The target is the FKBP-type peptidyl-prolyl cis-trans isomerase from Saccharicrinis aurantiacus.

Target sequence: MKLRGLLTPLFFTLLTVGIFTSCKKDTPNNPWDDYDLEEQLKIDAKIIEDYIAENDIDAENVAVENSEGEAVETGIYVAVTDSSHSEVYPNSDSLVEVKYKGYFTNGDVFEDTGDESIKFLLGQVIVGWRIGFTAVAEGDKATIIIPSPYAYGPVGAGPIGPNEVIIFDVELIKVSNGNISDL

Starting minibinder: MKLALRYVLSQIDPWRSLSPEDLRRLVRYFAERADDEDIEELRRRIEEAFGDEEEKRRAALEAVEEVAAAR

Here is the predicted structure of the unmutated complex.
């Protein structure tokens, strides 16, 4: 997978924020030591492709436009499982209202909203969501499959270990174009 | 929803561009959904991020305190 232009700055910004927040150099067993982003993306791509094949998922590799106007595949996969047929799509700055279940490739669930919805600004969530939701229309149900560098990376978070591929089944209830007053 | 919410609360530096009114609304929304540990961390991050912008800092902290008082 080649990540040029827009994706590259976004991806490095997220990993760089973890690196440049001054926590990296002072921690024994720093998870960024010997971290190879391109190798990890290859590992995760294999995991994701196997998952998709094993589960017969009709997912597409989401592409984004780089600074040269070229479409570049991200390695984030989205399968719309129940289309609303809406033409309303979020962008990376949208406010979205969602329900979701997050889980690992083995099916273990790490977080589930159940029937409760929540609103997020896509500019403030993990990159896999920010990009993945651009392929999800208002009212859709979808599965978003995220390689670890676009999720919680080599650091992890809570129940999510280092370098974990994570999956979300989502229902995109509403899109608002970045207006906080809608909260 | 604890994991996603904790991620959002760790990313509040971009909130510096918001008006005091928008900041109050955003802080209230997420503080209402945070547990006690995350509320304490949010308060600390607000003090750090808005140390030089008293009106915004006050708006944000008032939202946190309103939520804390309602618990």
């Amino acid at each position: 997978m080649k990540l040029r232009g827009l994706l590259t700055p976004l991806f490095f910004t997220l990993l760089t924020v973890g690196i440049f927040t001054s926590c990296k150099k002072d921690t024994p067993n720093n998870p960024w030591d010997d971290y190879d982003l391109e190798e990890q993306l290859k590992i995760d791509a294999k995991i994701i492709e196997d998952y998709i094949a094993e589960n017969d998922i009709d997912a597409e590799n989401v592409a984004v436009e780089n600074s040269e106007g070229e479409a570049v595949e991200t390695g984030i996969y989205v399968a719309v499982t129940d289309s609303s047929h809406s033409e309303v799509y979020p962008n990376s700055d949208s406010l979205v209202e969602v329900k979701y279940k997050g889980y690992f490739t083995n099916g273990d669930v790490f977080e589930d909203t159940g029937d409760e919805s929540i609103k997020f600004l896509l500019g403030q969530v993990i990159v896999g969501w920010r990009i993945g939701f651009t392929a999800v229309a208002e009212g859709d149900k979808a599965t978003i499959i995220i390689p670890s560098p676009y999720a919680y990376g080599p650091v992890g978070a809570g129940p999510i270990g280092p370098n974990e591929v994570i999956i979300f089944d989502v229902e995109l209830i509403k899109v608002s174009n970045g207006n906080i007053s809608d909260l | 929803m604890k994991l996603a919410l904790r991620y959002v609360l760790s990313q509040i530096d971009p909130w510096r561009s918001l008006s005091p009114e928008d900041l109050r609304r955003l802080v209230r929304y997420f503080a209402e959904r945070a547990d006690d540990e995350d509320i304490e961390e949010l308060r600390r991050r607000i003090e750090e991020a808005f140390g030089d912008e008293e009106e915004k800092r006050r708006a944000a902290l008032e939202a946190v305190e309103e939520v804390a008082a309602a618990r």

Every structure and binding outcome here comes from prediction, and none from measurement.

## Round 1

We begin with the binder swaps M1E, A4V and D22W. The starting design, our first reference, has no reliable placement on the target, so the old residues have no known partners. With these swaps engineered in, the target is predicted to find it a looser partner. The variant's placement is also uncertain, leaving no contacts to explain why.

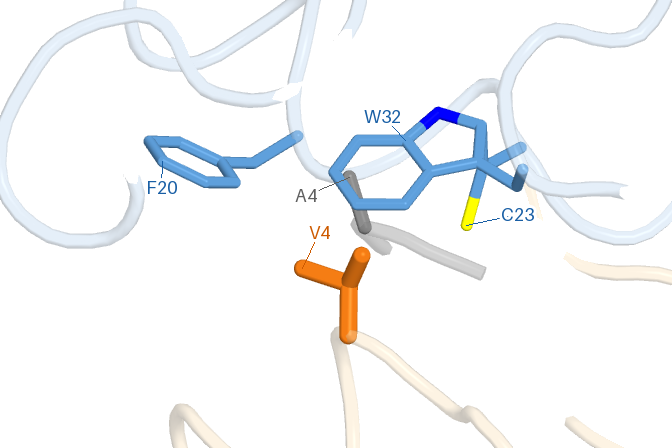
A4V near target Phe20, Cys23 and Trp32, with the old binder laid onto the new pose, the old side chain gray, the new one orange and target residues blue. Here and below, any dashes link polar atoms that lie close in one sampled model; the text goes by what most predictions agree on, which may be fewer bonds.

## Round 2

Next come K2R, D22E and L26I, again at positions without known contacts. The binder bearing them is predicted to engage the target more tightly, and it becomes the reference.

Now we have an interface. Binder Arg2 lies against target Glu111 and Thr113 and forms a salt bridge with Glu116. On the binder's second helix, Glu22 meets target Ile180, while Ile26 meets Leu121 and Leu183. Charge pairing and hydrophobic contact may both help, though we cannot separate them.

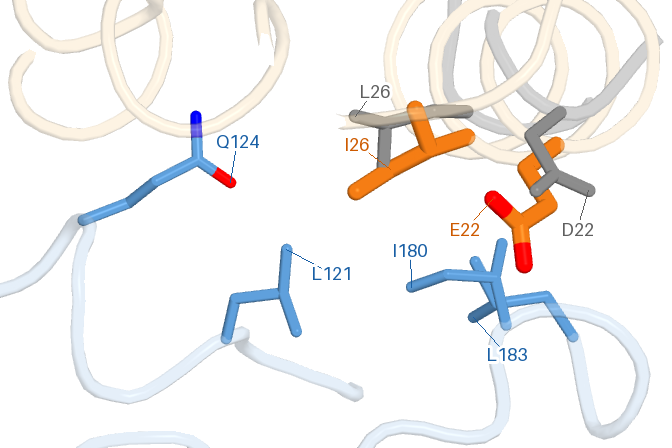
L26I and D22E with target Leu121, Gln124, Ile180 and Leu183.

## Round 3

Consider R2F, V8F and Q11T. Arg2 holds that salt bridge, Val8 touches target Phe120 and Gln124, and both Val8 and Gln11 make backbone hydrogen bonds to Gln124. After these swaps, the modelled hold is far looser, with no dependable pose. Phenylalanine cannot pair with an acid, and a rigid ring may crowd position 8.

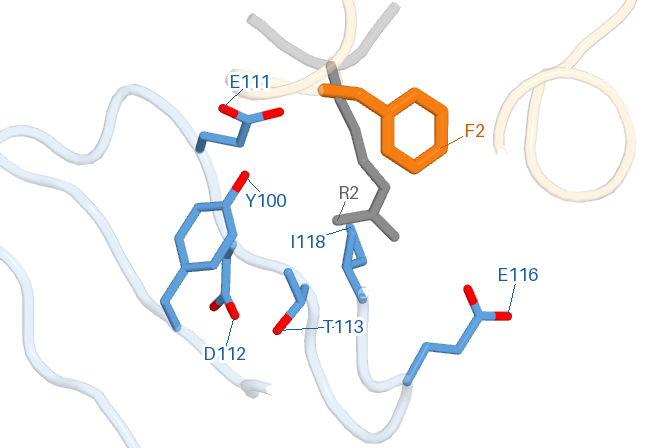
R2F with target Glu111, Thr113, Glu116 and Ile118.

## Round 4

Here we try R2E, Y7W and R25A. Arg2 faces the target's acidic patch, Tyr7 rests against its Gln124, Val125, Ile126 and Tyr152, and Arg25 touches its Ser181. Put simply, the swaps are predicted to make the binder stick far less tightly. Its placement becomes uncertain. A glutamate facing other glutamates invites repulsion, and tryptophan may be too large for the tyrosine's place.

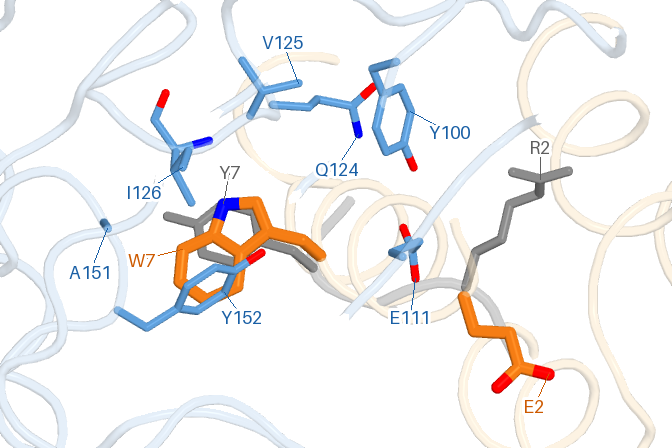
Y7W and R2E, laid onto the earlier pose, with target Glu111, Gln124, Ile126 and Tyr152.

## Round 5

Take L3F, L5Y and Y29D. Leu3 sits among target Phe110, Tyr152, Ala157 and Ile160, and Leu5 grazes Ile118 and Phe120. Tyr29 touches target Lys119 and Leu183 and hydrogen-bonds to the Lys119 backbone. The prediction: a far worse binder, without a settled pose. The first helix may lack room for two more rings, while aspartate probably cannot reach as far as Tyr29.

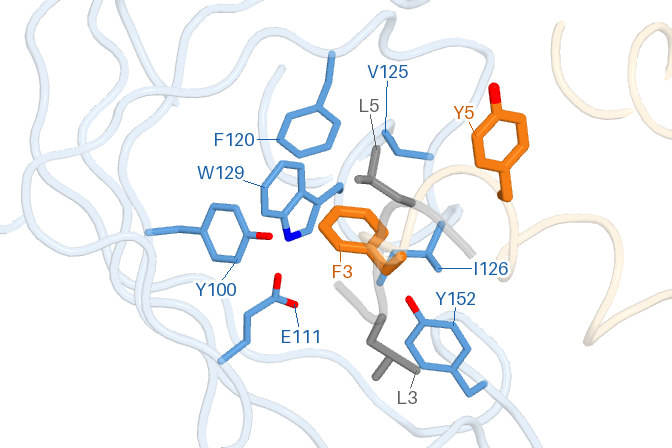
L3F and L5Y with target Glu111, Phe120, Trp129 and Tyr152.

## Round 6

Now for W15D, R25I and F30L. Trp15 leans on target Gln124 and hydrogen-bonds to it, Arg25 touches Ser181, and Phe30 brushes Lys119 and Gln124. If we build these in, the target is expected to find a far looser partner. No clear pose emerges. Losing tryptophan's broad surface is one possible cause, though all three side chains shrink.

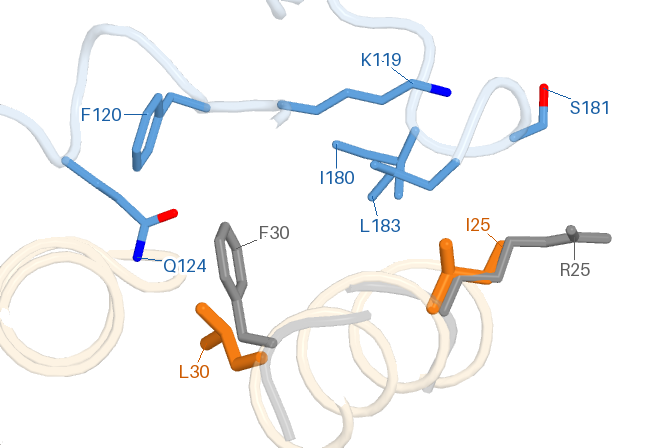
R25I and F30L, laid onto the earlier pose, with target Lys119, Gln124, Ser181 and Leu183.

## Round 7

This round pairs Y7R with Y29F. Tyr7 covers target residues Gln124 to Ile126 along with Tyr152, and Tyr29 bonds to the backbone of target Lys119. The binder bearing both is predicted to engage far less tightly, and it cannot be placed with confidence. Arginine puts charge on a largely hydrophobic surface, and phenylalanine lacks the hydroxyl for that bond. Either could be responsible.

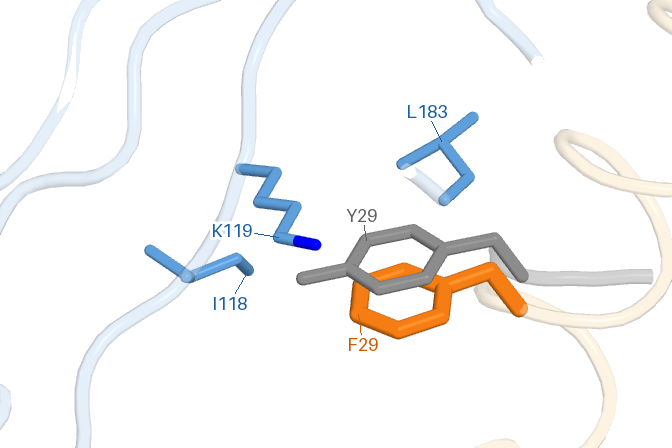
Y29F, laid onto the earlier pose, with target Ile118, Lys119 and Leu183.

## Round 8

We turn to R2Y, L3V and V8Q. Arg2 pairs with target Glu116, Leu3 reaches Phe110 and Ile160, and Val8 meets Phe120 and Gln124. Afterward, the computed hold is looser than the reference's, and the pose is unresolved. Plausibly, tyrosine forfeits the salt bridge, valine falls short, and glutamine is too polar beside target Phe120.

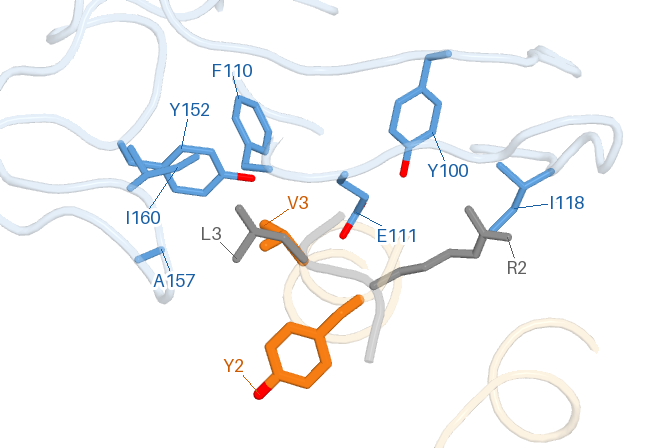
L3V and R2Y, laid onto the earlier pose, with target Phe110, Glu111, Tyr152 and Ile160.

## Round 9

The swaps are R2W, A4N and I26M. Arg2 sits by the target's acids, Ala4 touches its Phe120 and makes a backbone hydrogen bond to Glu111, and Ile26 meets its Leu121 and Leu183. In short, the binder is predicted to stick far less tightly, with no trustworthy placement. The positive charge goes again, and asparagine may be too polar for position 4.

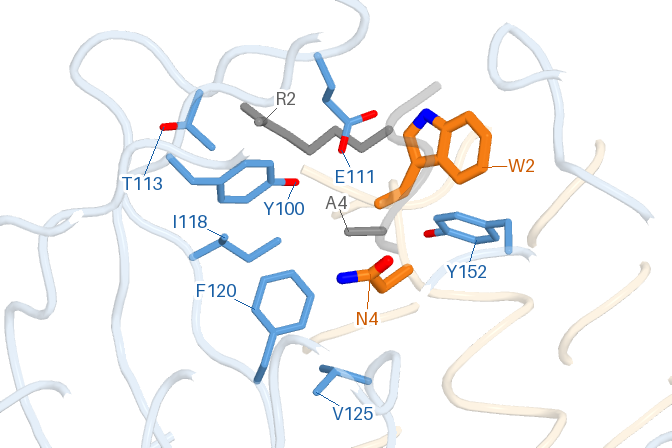
R2W and A4N, laid onto the earlier pose, with target Glu111, Thr113, Phe120 and Val125.

## Round 10

Next are A4M, P14K and E22D. Ala4 touches target Phe120, Pro14 touches Gln124, and Glu22 touches Ile180. The prediction: a far better binder, which becomes the reference.

Met4 reaches into a hydrophobic pocket of target Phe120, Val125, Ile126 and Trp129. Lys14 only skims target Gly123, and Asp22 keeps the Ile180 contact. Elsewhere, binder Leu3 trades target Tyr152 for Pro159, Phe30 gains Phe120, and Arg33 gains Ile118, while Val8 and Gln11 lose backbone hydrogen bonds to Gln124. Filling the pocket is the likeliest explanation, although A4M is never tested alone.

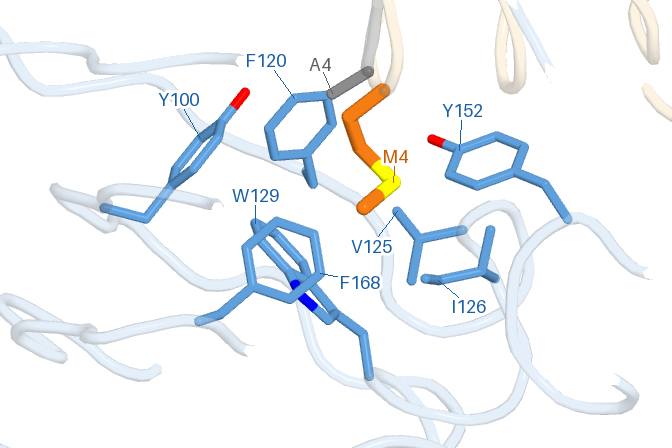
A4M with target Phe120, Val125, Ile126 and Trp129.

## Round 11

Now consider M1T and R33M. Met1 brushes target Glu111, and Arg33 rests on Ile118. With these engineered in, the target is predicted to find a far looser partner. Thr1 has no lasting contact, but Met33 still meets target Ile118, and Arg2 picks up contacts with Glu111, Thr113 and Ile118. The contacts do not explain so large a drop.

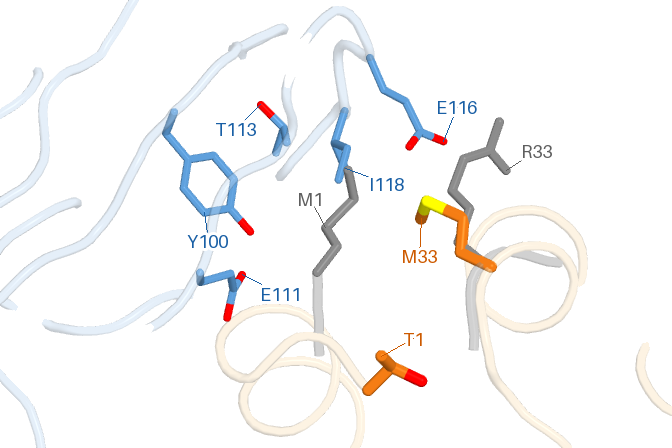
R33M and M1T with target Glu111, Thr113, Glu116 and Ile118.

## Round 12

Here we have Q11E, I26N and F30L. Gln11 hydrogen-bonds to the backbone of target Gln124, Ile26 now lies against Ile180 and Leu183, and Phe30 against Phe120. The binder bearing these swaps is expected to engage less tightly than the reference.

Asn26 hydrogen-bonds to the backbones of target Ile180 and Leu183, and Arg2 gains contacts. However, Glu11 only grazes Gln124, Leu30 leaves the target, Val8 loses Phe120, and Asp22 and Arg25 lose Ile180. The new hydrogen bonds apparently do not repay the lost packing.

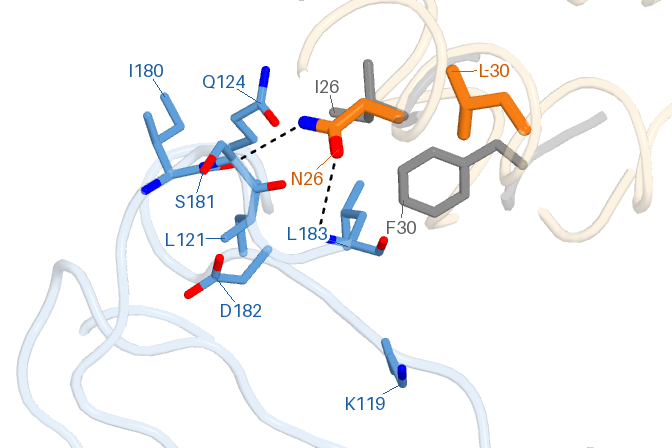
I26N and F30L with target Lys119, Ile180, Ser181 and Leu183.

## Round 13

Take M4D and F30M. Met4 fills the target's hydrophobic pocket, and Phe30 touches its Phe120. After these swaps, the modelled hold is far looser and the pose becomes unreliable. Burying aspartate means stripping water from a charge, which is probably costly among these nonpolar residues.

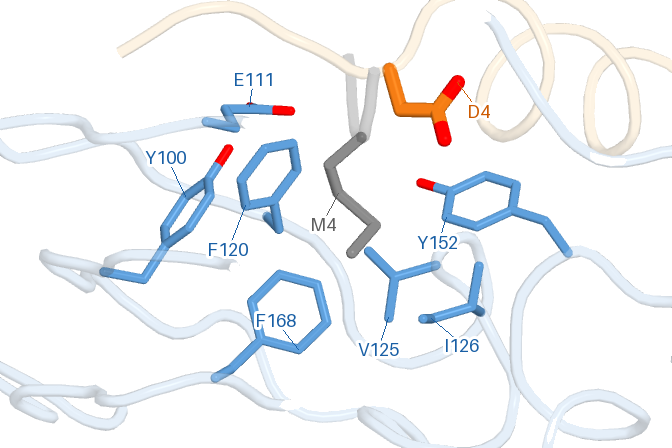
M4D, laid onto the earlier pose, with target Phe120, Val125, Ile126 and Phe168.

## Round 14

We move to M1N, L3V and K14Q. Met1 and Lys14 lightly touch target Glu111 and Gly123, respectively, while Leu3 nestles against Phe110, Pro159 and Ile160. Put simply, the binder is predicted to stick far less tightly, with no firm placement. Shortening Leu3 is a suspect, as in round 8, but replacing Met1 also accompanies the drop in round 11.

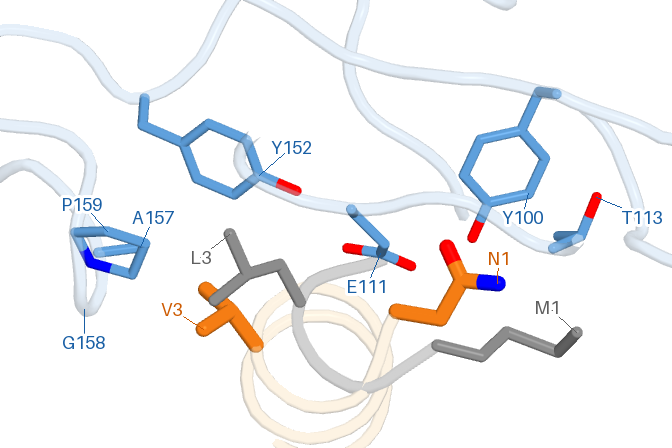
L3V and M1N, laid onto the earlier pose, with target Glu111, Tyr152, Ala157 and Pro159.

## Round 15

This round brings V8M and L18Y. Val8 touches target Phe120 and Gln124, and Leu18 touches Ile180. The prediction: a better binder, and we carry both swaps forward.

Met8 adds target Leu121 and Val125 to its partners. Tyr18 keeps Ile180 and adds a hydrogen bond to Gln124. Arg2 also gains contacts, including a hydrogen bond to the target's Asp112 backbone, while Trp15, Phe30 and Arg33 lose some packing. Methionine may suit position 8 because it is long and nonpolar yet flexible, though Tyr18 could equally supply the gain.

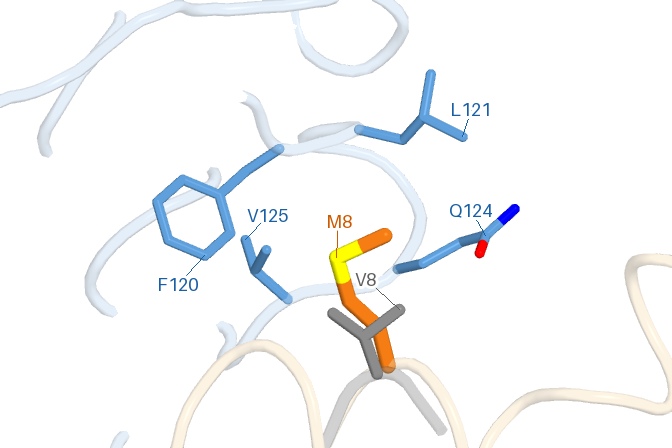
V8M with target Phe120, Leu121, Gln124 and Val125.

## Round 16

Consider R2W, L3N and Y29F. Arg2 bonds to target Asp112 and Glu116, Leu3 sits among Phe110, Ala157, Pro159 and Ile160, and Tyr29 bonds to the Lys119 backbone. If we introduce these, the target is expected to find a far looser partner. No convincing pose remains, perhaps because a salt bridge, a hydrophobic contact and a hydroxyl are given up together.

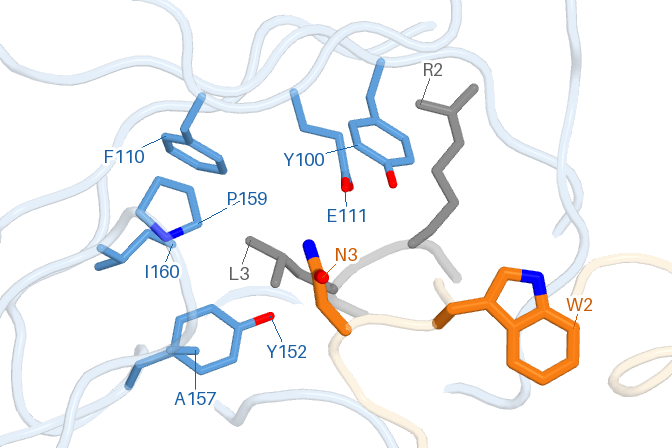
L3N and R2W, laid onto the earlier pose, with target Phe110, Glu111, Pro159 and Ile160.

## Round 17

Here the swaps are Y7F, M8R and Y18V. Tyr7 and Met8 flank target Gln124 and Val125, and Tyr18 links Gln124 with Ile180. The binder bearing them is predicted to engage far less tightly, and its position is uncertain. Arginine probably suits the surface around target Phe120 and Leu121 poorly, and valine cannot make Tyr18's hydrogen bond.

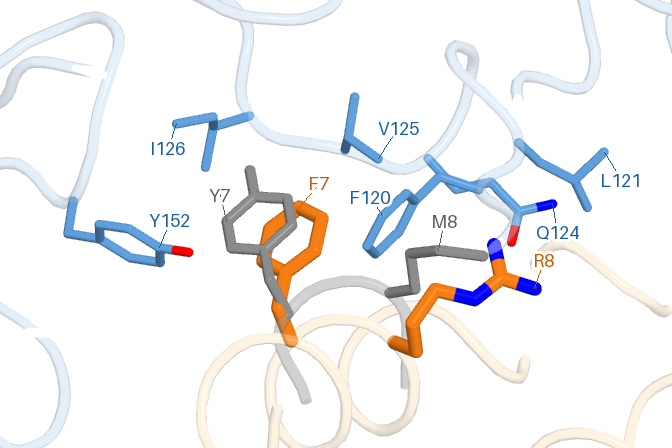
Y7F and M8R, laid onto the earlier pose, with target Phe120, Leu121, Val125 and Tyr152.

## What the target wants

The best design comes from round 15, with a confident modelled interface and far better predicted binding than the start. It carries K2R, A4M, V8M, P14K, L18Y and L26I, with position 22 back at aspartate.

Final sequence: MRLMLRYMLSQIDKWRSYSPEDLRRIVRYFAERADDEDIEELRRRIEEAFGDEEEKRRAALEAVEEVAAAR

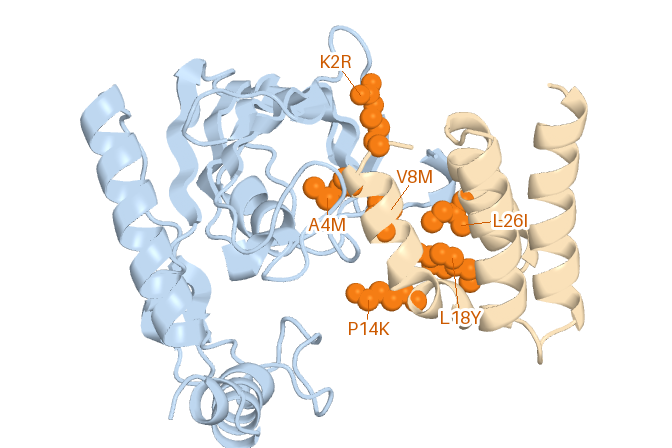
The final complex, with the target pale blue, the binder pale orange and side chains that differ from the start as orange spheres.

Since swaps always come in groups, each preference is an inference. The predictions favor a hydrophobic face on the binder's first helix: leucine at 3 against target Phe110, Pro159 and Ile160, methionine at 4 reaching Trp129, tyrosine at 7 beside Ile126 and Tyr152, and methionine at 8 over Phe120 and Leu121.

Around that core, they favor arginine at binder position 2 for target Glu116, with Gln11, Trp15 and Tyr18 gathered around target Gln124. On the second helix, they favor isoleucine at 26 against target Ile180 and Leu183, and tyrosine at 29 for the Lys119 backbone.

They argue against polar or charged side chains at binder positions 3, 4 and 8, rigid rings at 3 and 8, and aromatic or acidic residues at 2. They also discourage giving up the hydroxyl of Tyr29, or trading hydrophobic packing for extra hydrogen bonds.